# A nanobody against a YjbQ family protein

The surface covered by this nanobody, on a YjbQ family protein from the Asgard group, consisted of strands rich in arginine and lysine, bordered by loops bearing histidine, threonine and proline. All structures and binding effects were computed, not measured.

Target sequence: MSEVIHGEIRVKTNRAIEVTDITSSIQDWVSQKGCQEGIILAFSVHTTAGMVINEAESGLMQDIESQLKEIVPPGAGYKHDRIDSNAHSHIMTSLVSPSETIPISSGSLSMGTWQRVLFVEGDGPRSRRVSMTFIGKTG

Starting nanobody: EVQLVESGGGLVQPGGSLTLSCAASGFTISSIDMAWYRQAPGKKRELVAFIWTDGDTNYMDSVKGRFTISRDNAKNSVYLQMNSLRAEDTAVYYCAAEDHRTEELSWGQGTLVTVSS

In silico complex, binder last:
Amino acid sequence: MSEVIHGEIRVKTNRAIEVTDITSSIQDWVSQKGCQEGIILAFSVHTTAGMVINEAESGLMQDIESQLKEIVPPGAGYKHDRIDSNAHSHIMTSLVSPSETIPISSGSLSMGTWQRVLFVEGDGPRSRRVSMTFIGKTG
Amino acid sequence: EVQLVESGGGLVQPGGSLTLSCAASGFTISSIDMAWYRQAPGKKRELVAFIWTDGDTNYMDSVKGRFTISRDNAKNSVYLQMNSLRAEDTAVYYCAAEDHRTEELSWGQGTLVTVSS
């Protein structure tokens, strides 16, 4: 029968808007819990940080950061900035989405050769949590 | 009413040490992640040190091995021991409380640390 395993990984970010590869942290968690077959949900529990799956080439990661700033410029007269100075961070997270669901096969994240889980920080530097939920078989 | 009050800042020579304290009131820190941030004039705030509710820590790279964050839940206080201080450490230091469920940050008023000959 399928098991449900909960946990978290911790991500330190160093810049206000930052894209960083967290794939190895997720795989380490999967391995430490003995997850063999199933699905893993990685869920940012933050309204100002999310994740995408794409290539972790340094130029592309910088381009993603730059384009998020261009599409949602900080300080562009947002109403939320009346409360906090971070409306852009919330909007960026809304565009990026908070989670990824990834198949697990033979103990590994079953992704394409170039696919990585990229954590998108919108309001850094912060220490962030990614909630992990596995549904499947352990070995 | 949530309040964080920093203390222990001052003038110190390069290579010196200071201990910063942060006293919390209006909430109990035992279930709250705590941090020290700093901000130099004209610069953005930096996360200096972070301490999770379970006592795990992380630090910005330039302070690793020199700064130590600690918590005393019984005194409802957080500390930053700063050793081997450098001119680049000059900043206003802020205690922050991070509720991992709501993402809200509560800030203190800050304490000035000046590292100068």

Residues were numbered sequentially along each chain, not by an antibody convention. Each mutation was made on the best design so far and compared with it.

## CDR2 beside the target's Arg10 and Lys12

The first design put aspartate in place of Tyr59, a CDR2 residue that only grazed the target's Lys12. The predicted consequence was weakened binding, so tyrosine stayed. The variant could not be placed reliably on the target, and tyrosine's faint contact did little to explain why.

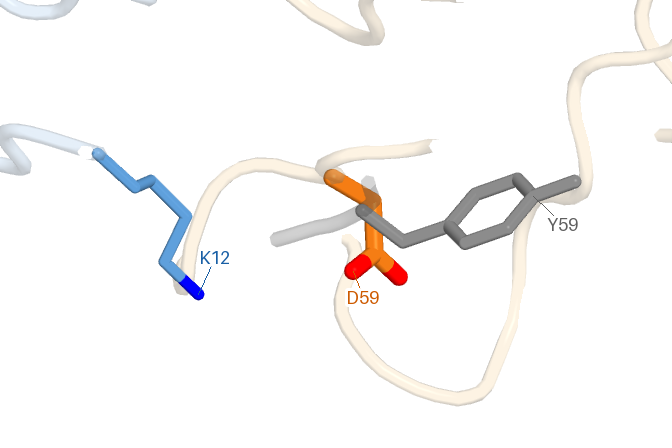
Aspartate (orange) in place of Tyr59 (gray), with the target's Lys12 in blue. Dashes in these pictures mark polar contacts in a single prediction; the discussion ignores those that don't recur across predictions.

Next came isoleucine in place of Asp54, which formed a salt bridge from CDR2 to the target's Arg10. In modelled binding, this variant was severely impaired. No dependable bound arrangement emerged, probably because a hydrocarbon side chain could not replace the charge pairing with arginine.

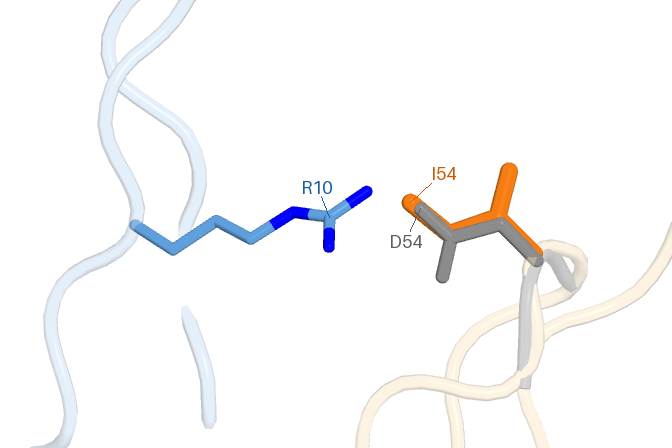
Isoleucine in place of Asp54, overlaid on the earlier design's pose, with the target's Arg10.

## The target strand from Arg126 to Arg129

In CDR3, glutamate was tried in place of His100, which rested against the target's Arg129. Binding was expected to be about on par with the best design so far, and histidine was retained. Glutamate made no lasting target contact, suggesting that touching Arg129 from here was dispensable.

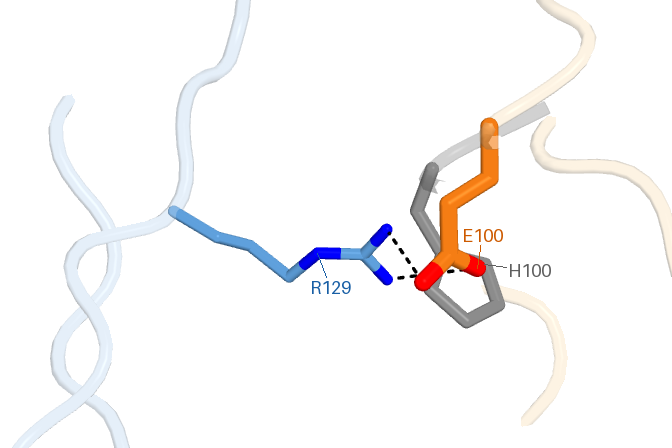
Glutamate in place of His100, with the target's Arg129.

Another design had aspartate in place of Phe50, whose ring in CDR2 lay against the target's Ser127. With this mutation, binding was expected to decrease. The binder's placement became uncertain, perhaps because tucking a charge into the interface meant stripping away its water without compensation.

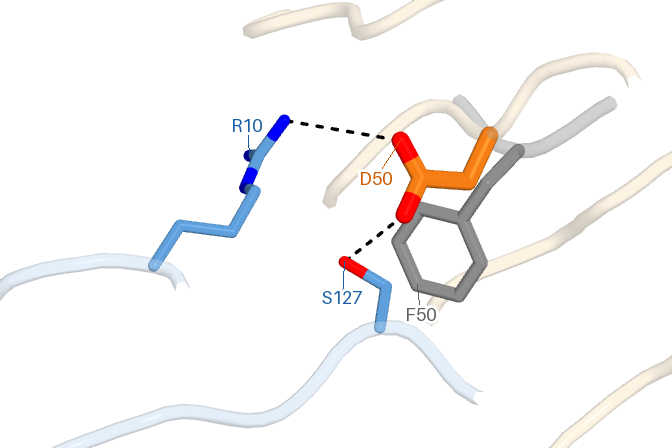
Aspartate in place of Phe50, with the target's Arg10 and Ser127.

Methionine then went in place of Glu98, a CDR3 residue salt-bridged to the target's Arg126. The computed result was greatly weakened binding. No convincing complex was found. Methionine offered similar reach without the carboxylate, so polar chemistry probably mattered here.

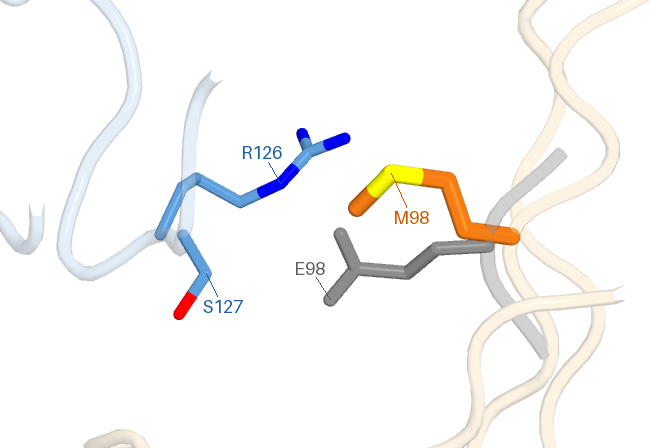
Methionine in place of Glu98, overlaid on the earlier design's pose, with the target's Arg126 and Ser127.

Methionine was also tried in place of Phe50, against the target's Ser127. As for binding, this variant was predicted to be impaired. It still touched Ser127, so the contacts left the loss unexplained, although holding such a flexible chain still may have carried a cost.

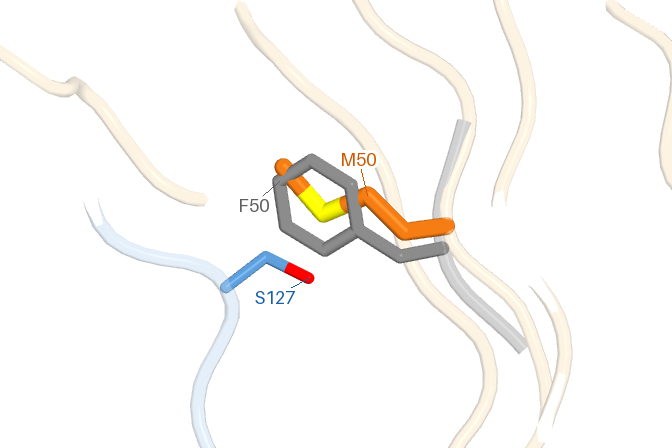
Methionine in place of Phe50, with the target's Ser127.

Leucine in place of Phe50 again replaced the ring touching the target's Ser127. For this variant, binding was expected to be stronger than that of the best design so far, and the mutation was carried forward. Leucine met both Ser127 and the target's Lys12. The binder's Leu47 gained packing and a backbone hydrogen bond with Lys12, while its Glu98 gained a hydrogen bond to Ser127. A compact, branched, nonpolar side chain may have let the surfaces settle together better than phenylalanine, methionine or aspartate did.

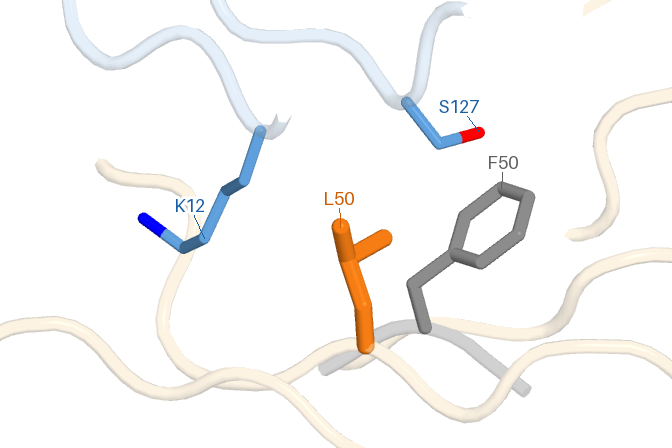
Leucine in place of Phe50, with the target's Lys12 and Ser127.

In CDR3, isoleucine went in place of Leu105, which leaned on the target's Arg126. With this change, predicted binding increased, and the variant became the best design so far. Isoleucine kept that contact, while the binder's Glu98 lost its salt bridge to Arg126. The contacts did not explain the gain, though branching nearer the backbone may have fitted the arginine better.

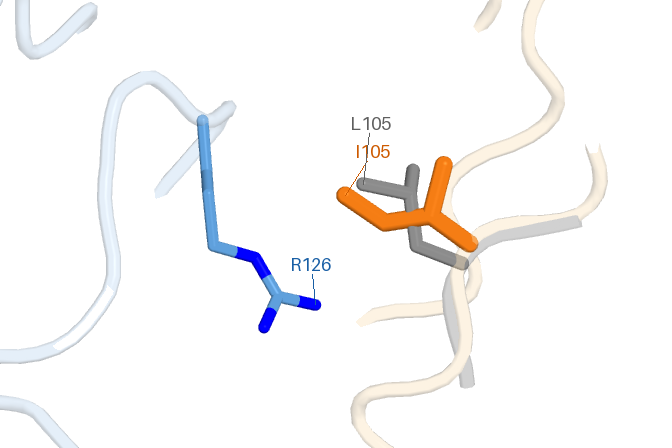
Isoleucine in place of Leu105, with the target's Arg126.

Threonine was next put in place of Glu98, which by then lay along the target's Arg126 and hydrogen-bonded to the side chain and backbone of Ser127. The predicted consequence was much weaker binding. The variant had no reliable placement. Threonine was probably too short to make those bonds, just as methionine had seemed too nonpolar.

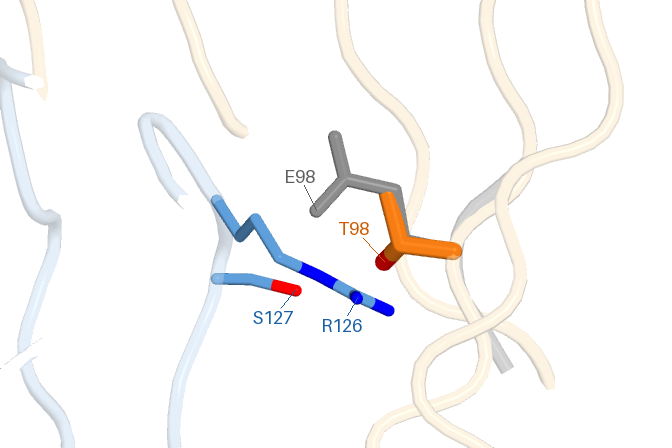
Threonine in place of Glu98, overlaid on the earlier design's pose, with the target's Arg126 and Ser127.

## Around the target's Lys12

In CDR2, aspartate went in place of Asn58, which sat against the target's Lys12. In computed binding, the variant was improved, and the mutation was kept. Aspartate held the same contact. Its negative charge plausibly complemented the lysine with little change of shape, although no salt bridge appeared.

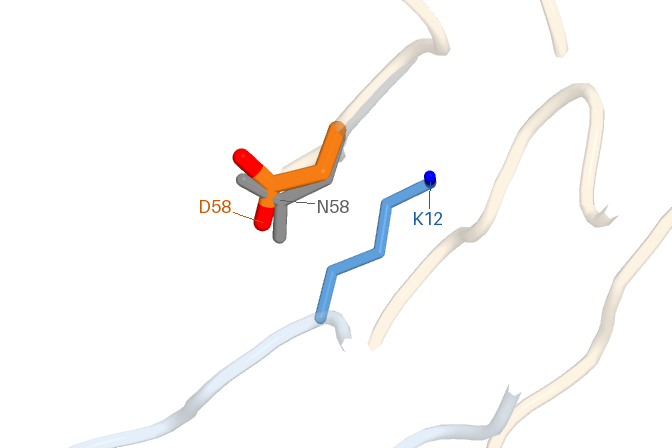
Aspartate in place of Asn58, with the target's Lys12.

Aspartate was then tried in place of Leu50, which touched the target's Lys12 and Ser127. Binding was expected to be far weaker than that of the best design so far. As with the earlier aspartate here, no trustworthy complex emerged. Despite the nearby lysine, this position apparently called for nonpolar packing.

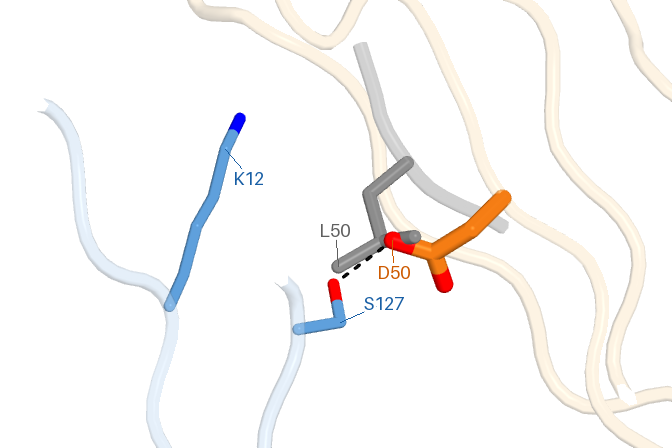
Aspartate in place of Leu50, with the target's Lys12 and Ser127.

Glutamate followed in place of Tyr59, which still only brushed the target's Lys12. With this mutation, binding was predicted to fall sharply. Glutamate found no stable partner, and the binder's Leu47 lost its backbone hydrogen bond to Lys12 and its packing against the target's Pro125 and Arg126. Since both acidic replacements fared poorly, tyrosine may have served to brace neighboring binder residues.

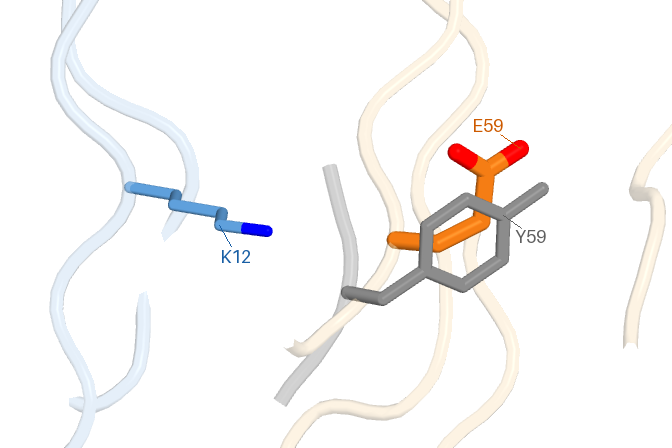
Glutamate in place of Tyr59, with the target's Lys12.

## The target's His46 loop, Arg128 and Arg129

Tyrosine was put in place of Glu103 in CDR3. On the target, this glutamate nestled against His46 and Thr47, hydrogen-bonded to Thr47 and Thr48, and formed a salt bridge with Arg128, while its backbone bonded to Arg126. The modelled consequence was greatly weakened binding. No bound position could be assigned with confidence, probably because a bulky, neutral ring could not reproduce the carboxylate's polar network.

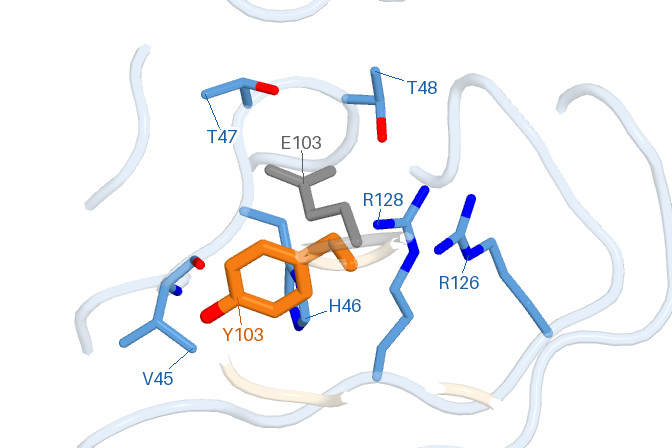
Tyrosine in place of Glu103, overlaid on the earlier design's pose, with the target's Val45, His46, Thr47, Thr48, Arg126 and Arg128.

In CDR2, lysine went in place of Thr53, which hydrogen-bonded to the target's Arg129. In predicted binding, the variant was badly impaired. Lysine pressed against Arg129, and repulsion between their positive charges was the likely cause. Other binder contacts shifted both ways: Glu98 regained its salt bridge, for example, while Leu47 lost its hydrogen bond to the target's Lys12.

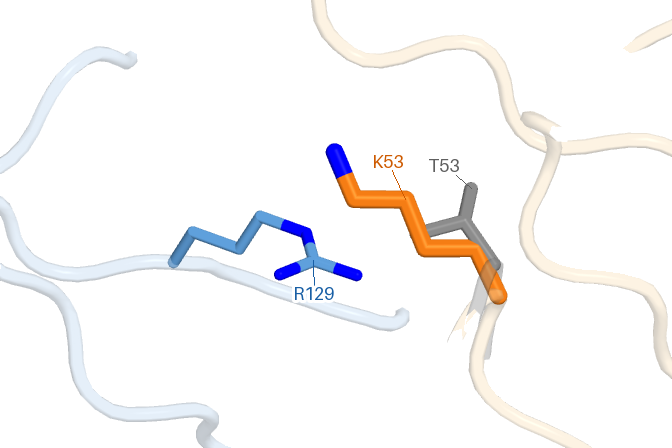
Lysine in place of Thr53, with the target's Arg129.

Leucine was tried in place of His100, still resting on the target's Arg129. Binding was expected to be much weaker than that of the best design so far. Leucine kept the contact, but the binder's Glu103 lost its hydrogen bond to the target's Thr48 and its salt bridge with Arg128, while Glu98 traded packing for a salt bridge with Arg126. Because glutamate had been tolerated at position 100, the harm plausibly came from a nonpolar residue unsettling CDR3.

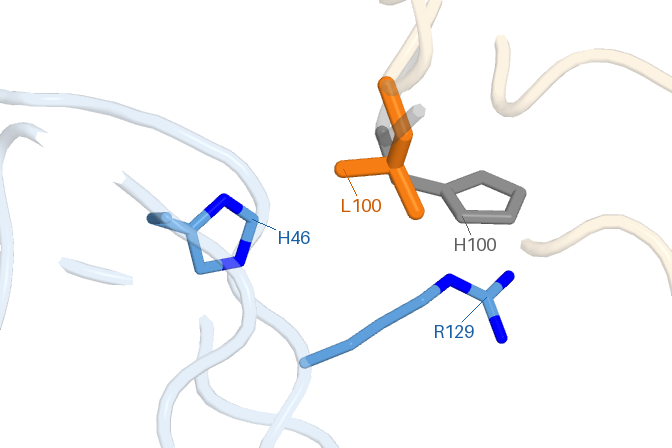
Leucine in place of His100, with the target's His46 and Arg129.

## The whole interface

The best design overall carried leucine in place of Phe50, aspartate in place of Asn58 and isoleucine in place of Leu105. It was predicted to bind far better than the starting nanobody, with moderate confidence in the modelled interface.

Final nanobody: EVQLVESGGGLVQPGGSLTLSCAASGFTISSIDMAWYRQAPGKKRELVALIWTDGDTDYMDSVKGRFTISRDNAKNSVYLQMNSLRAEDTAVYYCAAEDHRTEEISWGQGTLVTVSS

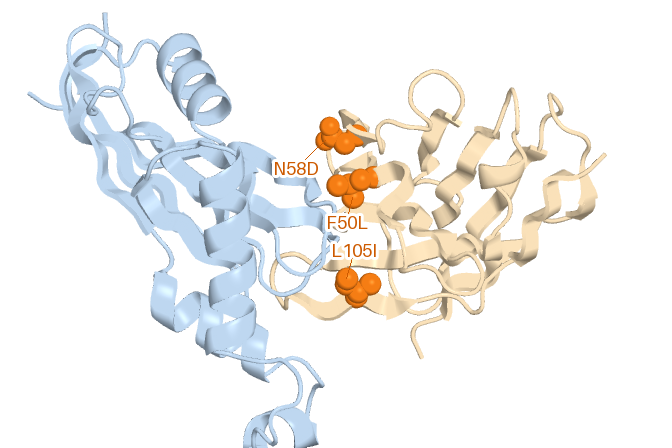
The final complex, with the target pale blue, the binder pale orange and the side chains that differ from the start as orange spheres.

The predictions favored a binder that met this basic surface with well-placed acidic and polar side chains: Asp54 at the target's Arg10, Asp58 beside Lys12, Thr53 at Arg129, Glu98 reaching Ser127, and Glu103 linking Arg128 with the His46 loop. They also favored branched nonpolar residues, leucine at binder position 50 and isoleucine at 105, along with tyrosine at 59 and histidine or glutamate at 100.

They disfavored removing the carboxylates at 54, 98 or 103, placing a positive charge at 53, and putting leucine at 100. Negative charge was not favored everywhere, however: at 50 and 59, acidic side chains lowered predicted binding even with a target lysine close by.